Minibinder variants against a Hymenobacteraceae STAS/SEC14 domain-containing protein

The binder covered a surface of its target, a STAS/SEC14 domain-containing protein from Hymenobacteraceae, that ran from an N-terminal strand and loop across a helical face of leucines and polar side chains. All structures and effects on binding here came from computation, not from experiment.

Target sequence: MERKELKKFNGDLFFEVQRKAANSYIFTNWVGIQTLETILLGTNQVLDMLRKEPSTGILNSNRELIGPWDDGALYMGNKWVMELNTLGVIHFAHVLAPGIYGQRSFEKFFQLAQPYLQIEVFNSNEEAESWLLS

Starting minibinder, 82 residues: MALTKQELYDQQMKAAASFYLEHSDEDNEHWDEVSDAILDAADEAAAANKAGDDAKVYAKLEEIRQLLKDELGVETSEVVPQ

The two are predicted to dock like this:
């Protein structure tokens, strides 16, 4: 299945993406500290994948995310989810970051994104996948 | 005046991110292919940097500069090896 990793100049992974469950959803995983730039690069990869072959679900995991991502949350909620919807995404399962600052950034994203997708929030990738496959 | 490897990499990634932000609502297979090429070269530059292979770092940064300029019309700083 199609899979890609994005890394910072020091070699640290910041984003991975993979088609899962016979393309029934795209898995995304945000690792460590994010900036607007890392988020723009990662979110564009998802759009590129959807243009090649659509999928109706996204599992967006912040389980390994550290710190706030407010500027990225504003971009994702204002523009990215509109394009996801245009490209056929219906269900968006979000897995919360362990830290409060990442969760607060998610709240900003969520308020903007609600009109475009069916968004549900989970504490684990396993629960999120169960929802996407149900 | 001369940018470090890190500063060149960061400038190029910011330039790429800005281009794709501005065109996020456009379906363009060529730009998608260029995005893949830029990110592959960036991964190779980061791997070369971890290995201490500065010549390869600068070669990959020049590849990214050329992709940005030639394919996306985006100018970034000249890559000047140390």
């Amino acid at each position: 299945m199609e899979r890609k990793e994005l890394k910072k100049f020091n070699g640290d992974l910041f984003f991975e993406v993979q088609r899962k469950a016979a393309n029934s959803y795209i898995f995304t995983n945000w690792v460590g500290i994010q900036t607007l730039e890392t988020i723009l690069l990662g979110t564009n990869q998802v759009l590129d994948m959807l243009r090649k072959e659509p999928s109706t679900g996204i599992l967006n995991s912040n389980r390994e995310l550290i710190g706030p991502w407010d500027d990225g949350a504003l971009y994702m909620g204002n523009k990215w989810v509109m394009e996801l919807n245009t490209l056929g995404v219906i269900h968006f399962a979000h897995v919360l970051a362990p830290g409060i600052y990442g969760q607060r950034s998610f709240e900003k994203f969520f308020q903007l994104a609600q009109p475009y997708l069916q968004i549900e929030v989970f504490n684990s990738n396993e629960e999120a996948e169960s929802w996407l496959l149900s | 005046m001369a940018l470090t490897k890190q500063e060149l990499y960061d400038q190029q990634m910011k330039a790429a991110a800005s281009f794709y932000l501005e065109h996020s609502d456009e379906d363009n297979e060529h730009w998608d292919e260029v995005s893949d090429a830029i990110l592959d070269a960036a991964d190779e530059a980061a791997a070369a940097n971890k290995a201490g292979d500065d010549a390869k770092v600068y070669a990959k940064l020049e590849e990214i500069r050329q992709l940005l300029k030639d394919e996306l019309g985006v100018e970034t700083s000249e890559v000047v090896p140390q």

Binder helix 1 lay over target Leu40 and Leu41, helix 2 ran past target Asn44 and the strand, and all three binder helices met target Phe9. Each step made one binder mutation in the parent sequence, meaning the best design up to that point.

Step 1, p.Leu21Val, shortened a helix 1 residue that touched target Leu40 and Tyr75 and hydrogen-bonded through its backbone to target Lys79. Scoring placed it level with the parent sequence, which was retained. Valine kept all these contacts, so leucine's extra reach seemed unnecessary.

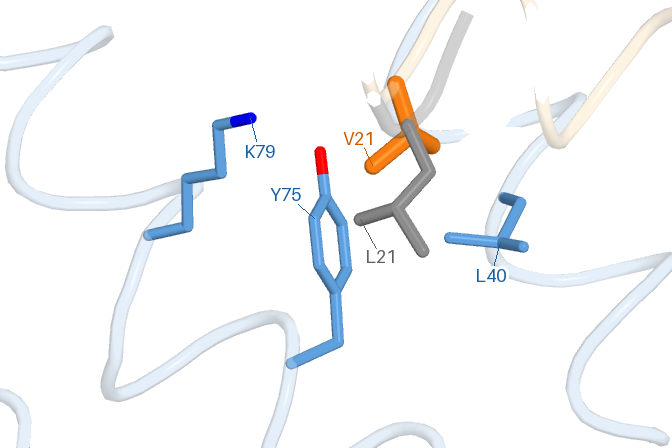
Binder p.Leu21Val with target Leu40, Tyr75 and Lys79, showing the old side chain in gray, the new in orange and target residues in blue. The close-ups each come from a single predicted structure, whose polar contacts are dashed; the text follows the consensus of the predictions, so the two can differ.

Step 2, p.Tyr9Phe, removed the hydroxyl from a helix 1 residue that hydrogen-bonded to the backbone of target Lys7 and rested on target Lys8 and Phe9. The modelled complex appeared more stable, and the mutation was kept. The packing survived without the hydrogen bond, and binder Asp36 gained a salt bridge to target Lys52. The hydroxyl may not have repaid the cost of shedding its water.

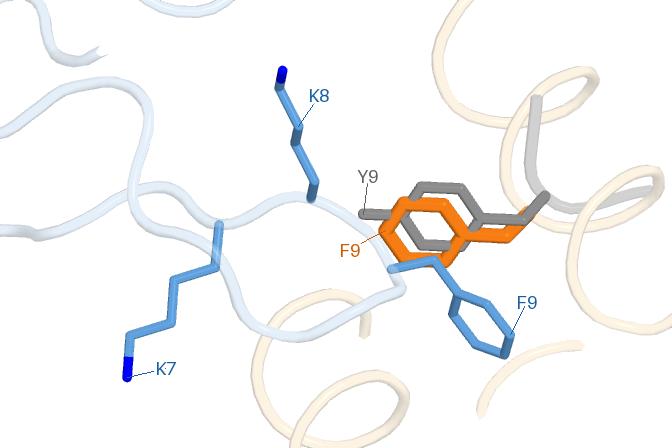
Binder p.Tyr9Phe with target Lys7, Lys8 and Phe9.

Step 3, p.Lys14Tyr, replaced a helix 1 lysine lying against target Glu37. The interface was predicted to become weaker, so lysine stayed. Tyrosine still touched the glutamate, but binder Phe9 lost contact with target Lys8. A positive charge probably suited this acidic neighbor better than a ring.

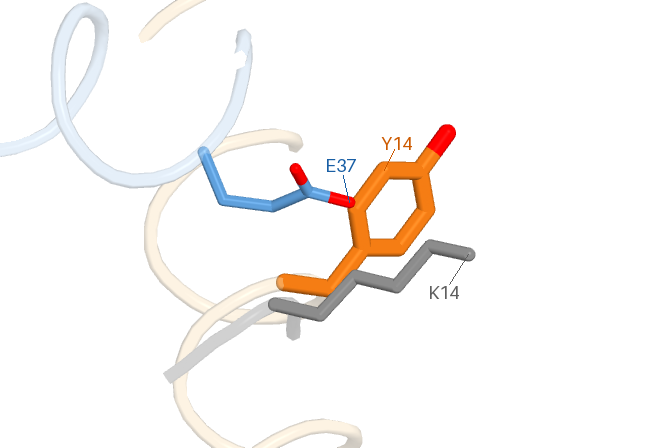
Binder p.Lys14Tyr with target Glu37.

Step 4, p.Tyr20Gln, exchanged the helix 1 ring resting on target Asn44 for an amide. It scored about level with the parent sequence and was set aside. Glutamine kept the contact, suggesting that a ring was optional, although binder Ser24 and Ser35 lost hydrogen bonds to the target.

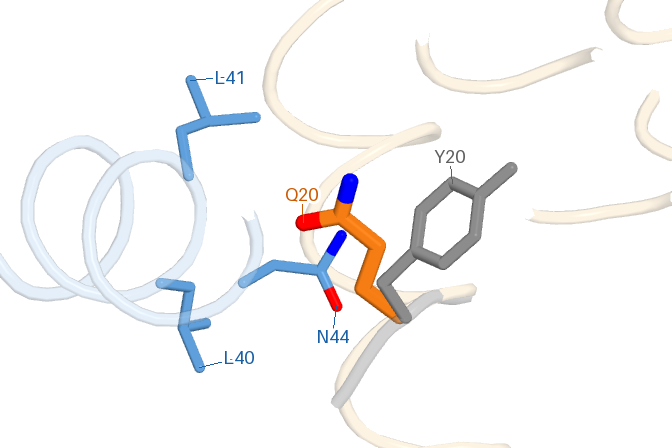
Binder p.Tyr20Gln with target Leu40, Leu41 and Asn44.

Step 5, p.Asp43Asn, neutralized a helix 2 residue that only grazed target Lys7. The modelled complex appeared far more stable, and this variant became the parent sequence. Asparagine hydrogen-bonded to the backbone of target Glu5 and Lys7, and binder Asn49 gained a bond to the backbone of target Phe9. An amide can both donate and accept hydrogen bonds, which probably matched the strand's backbone as a carboxylate could not.

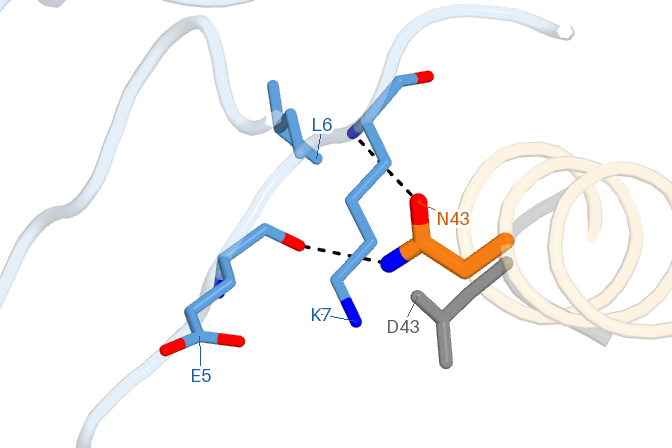
Binder p.Asp43Asn with target Glu5, Leu6 and Lys7.

Step 6, p.Val57Glu, put a charge where helix 3 touched target Phe9. The interface was predicted to become far weaker, and valine stayed. The variant could not be placed reliably on the target, leaving its contacts unknown. Burying a carboxylate beside the aromatic ring was a plausible cost.

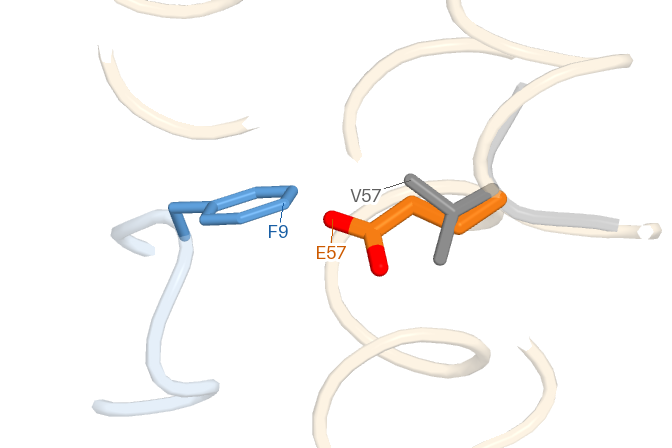
Binder p.Val57Glu, laid onto the parent sequence's pose, with target Phe9.

Step 7, p.Asn43Glu, replaced the amide bonded to the backbone of target Glu5 and Lys7. Scoring put it far below the parent sequence, so asparagine remained. Glutamate merely brushed target Glu5, and binder Asn49 also lost its hydrogen bond. Like aspartate, glutamate lacked a side-chain donor, which likely explained why both acids trailed asparagine.

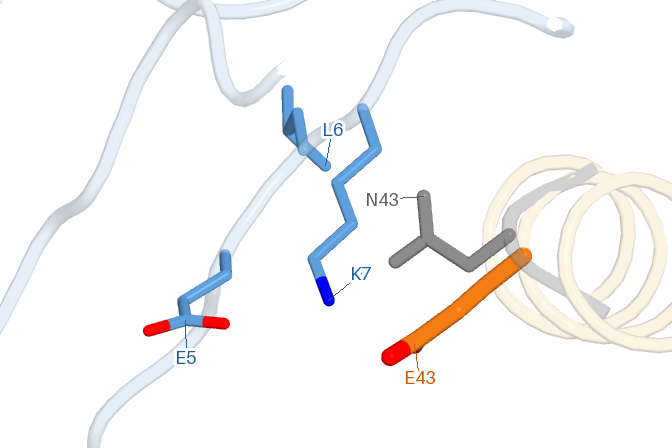
Binder p.Asn43Glu with target Glu5, Leu6 and Lys7.

Step 8, p.Ala47Asp, added an acid at a helix 2 position with no consistent target contact. The computed complex appeared more stable, and the mutation was carried forward. Aspartate lay against target Lys7 and formed a salt bridge with it. The charge probably helped here because it met a lysine side chain rather than backbone.

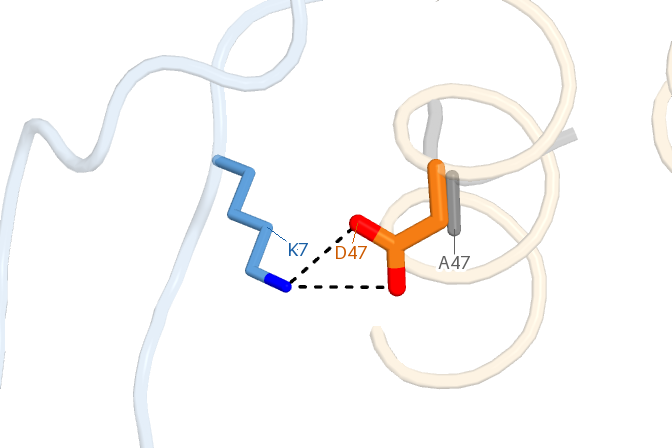
Binder p.Ala47Asp with target Lys7.

Step 9, p.Ala46Val, enlarged a helix 2 residue touching target Phe9. The predicted interface became neither stronger nor weaker, and alanine stayed. Valine reached target Lys7 as well, but binder Asn43 lost its hydrogen bond to that residue, and both it and binder Asp47 lost packing there. Gains and losses may have cancelled.

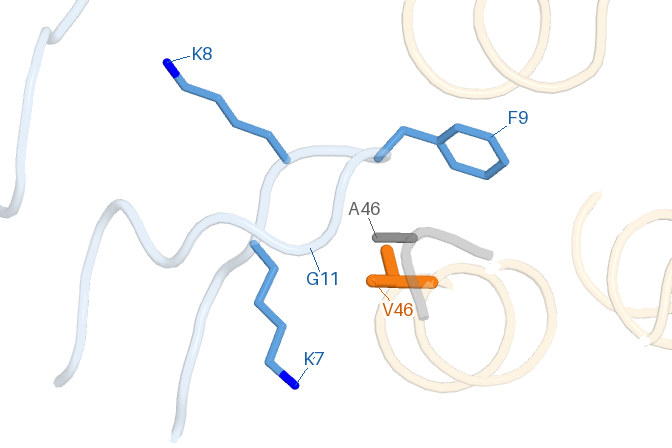
Binder p.Ala46Val with target Lys7, Lys8, Phe9 and Gly11.

Step 10, p.Val57Ser, made the helix 3 contact with target Phe9 small and polar. It scored about even with the parent sequence and was not adopted. Serine hardly reached the ring, suggesting that glutamate's earlier penalty came from its charge or size more than from lost valine packing.

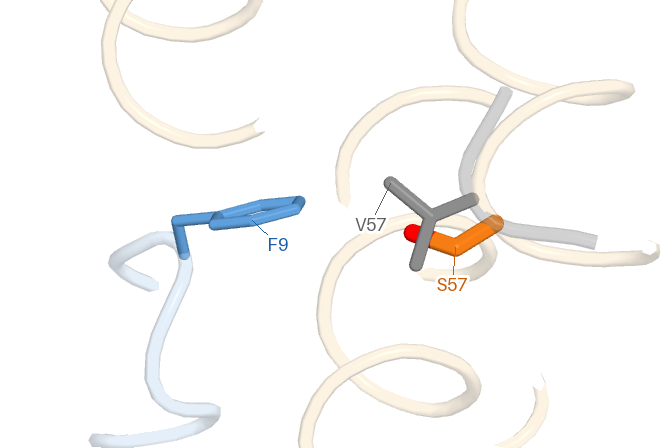
Binder p.Val57Ser with target Phe9.

Step 11, p.Ala17Phe, introduced a ring where helix 1 sat against target Glu37, Leu40 and Leu41. The modelled complex appeared less stable, so alanine remained. Phenylalanine missed target Leu41, and binder Met13, Lys14 and Leu21 lost contacts, despite gains at binder Trp31 and Lys50. The bulk probably shifted helix 1 out of its close fit.

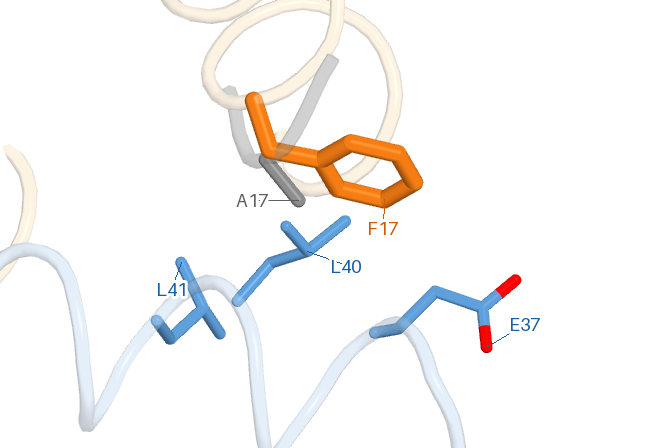
Binder p.Ala17Phe with target Glu37, Leu40 and Leu41.

Step 12, p.Asp32His, replaced a helix 2 acid that formed a salt bridge with target Arg51 but lay against the like-charged target Asp48. Predicted interface strength stayed about the same, and the parent sequence stood. Histidine hydrogen-bonded to target Asp48 and gave up the salt bridge, apparently trading one benefit for another.

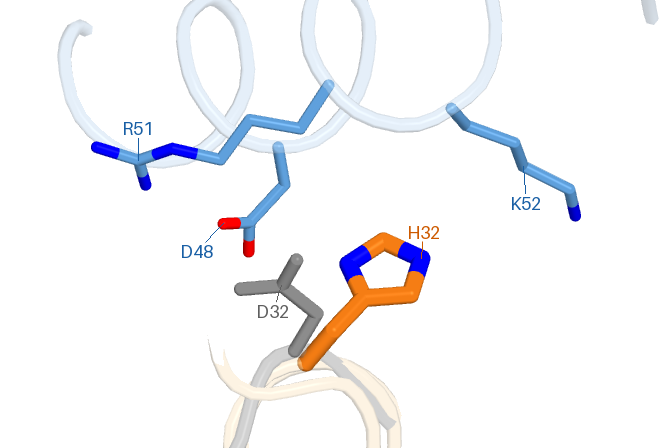
Binder p.Asp32His with target Asp48, Arg51 and Lys52.

Step 13, p.Glu26Asp, shortened a loop residue in marginal contact with target Arg51. Scoring placed it level with the parent sequence, and it was not kept. Aspartate hydrogen-bonded to that arginine through its own backbone, so the side chain probably mattered little.

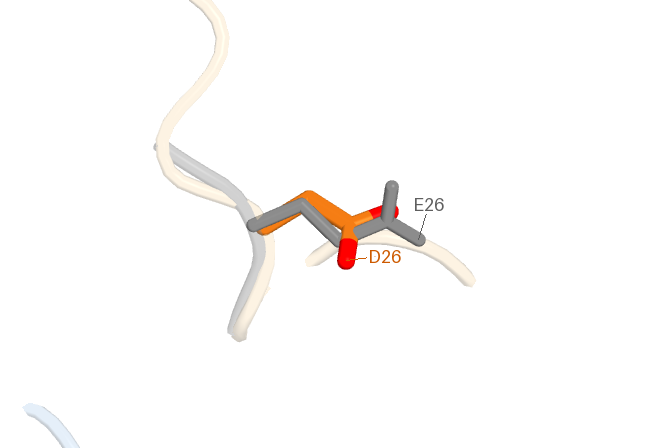
Binder p.Glu26Asp, with no target residue near enough to draw.

Step 14, p.Asn49Phe, replaced a helix 2 amide that touched target Phe9 and hydrogen-bonded to its backbone. The computed complex appeared less stable, and asparagine stayed. The ring contacted target Phe9 and Asn10, but the added packing apparently did not make up for the lost bond.

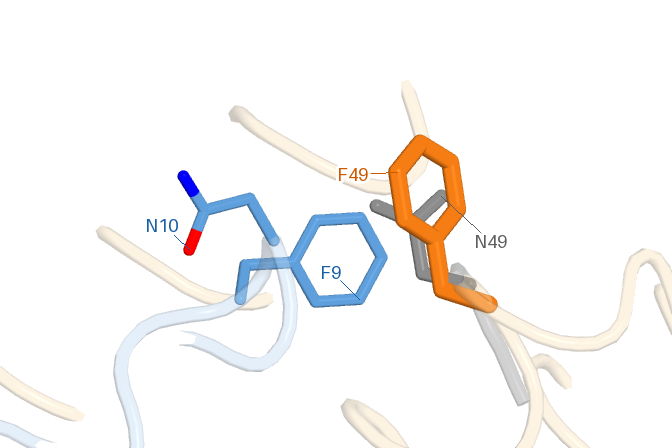
Binder p.Asn49Phe with target Phe9 and Asn10.

Step 15, p.Ser24Gln, lengthened a loop residue whose backbone hydrogen-bonded to target Arg51. The interface was predicted to be about as strong as before, so serine remained. Glutamine kept that bond and added others to target Tyr75 and the backbone of target Lys79. The contacts did not explain the absence of a gain.

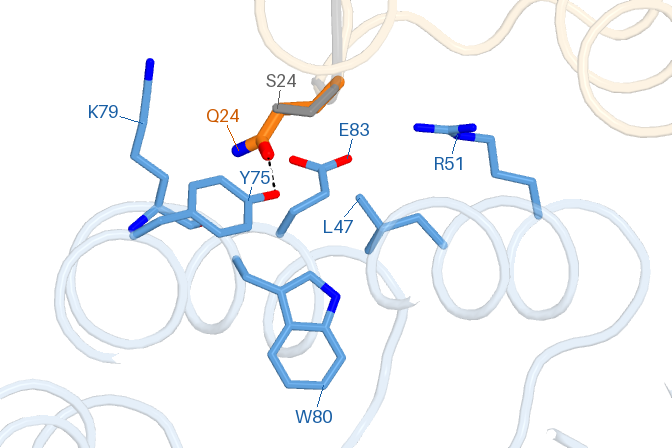
Binder p.Ser24Gln with target residues including Arg51, Tyr75 and Lys79.

Step 16, p.Leu21Met, placed a more flexible side chain at the position contacting target Leu40, Tyr75 and Lys79. It scored alongside the parent sequence, which was retained. Like valine, methionine preserved the packing and the backbone hydrogen bond, suggesting a site tolerant of different hydrophobic shapes.

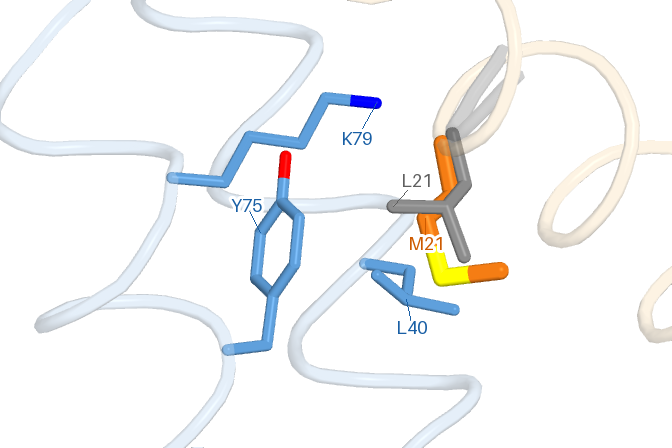
Binder p.Leu21Met with target Leu40, Tyr75 and Lys79.

The best design carried p.Tyr9Phe + p.Asp43Asn + p.Ala47Asp. Its interface was modelled with confidence, and it was predicted to bind far better than the starting design.

Final sequence: MALTKQELFDQQMKAAASFYLEHSDEDNEHWDEVSDAILDAANEAADANKAGDDAKVYAKLEEIRQLLKDELGVETSEVVPQ

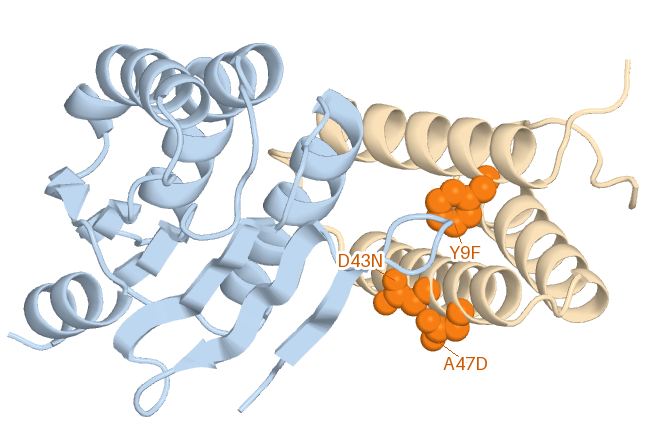
The final complex, with the target pale blue, the binder pale orange and the side chains that differ from the start as orange spheres.

The predictions favored a binder closely matched to the target's N-terminal strand and loop. Along helix 2, that meant asparagine at binder positions 43 and 49 to hydrogen-bond with target backbone, and aspartate at 47 to pair with target Lys7. On helix 1, they favored phenylalanine at binder position 9 against target Lys8 and Phe9, lysine at 14 beside target Glu37, and a small residue at 17 over target Leu40 and Leu41. Binder position 21 accepted each hydrophobic residue tried, and the mutations at 20, 24, 26, 32 and 46 made little predicted difference. The predictions weighed most heavily against acids at binder positions 43 and 57, and also against aromatic rings at 14, 17 and 49.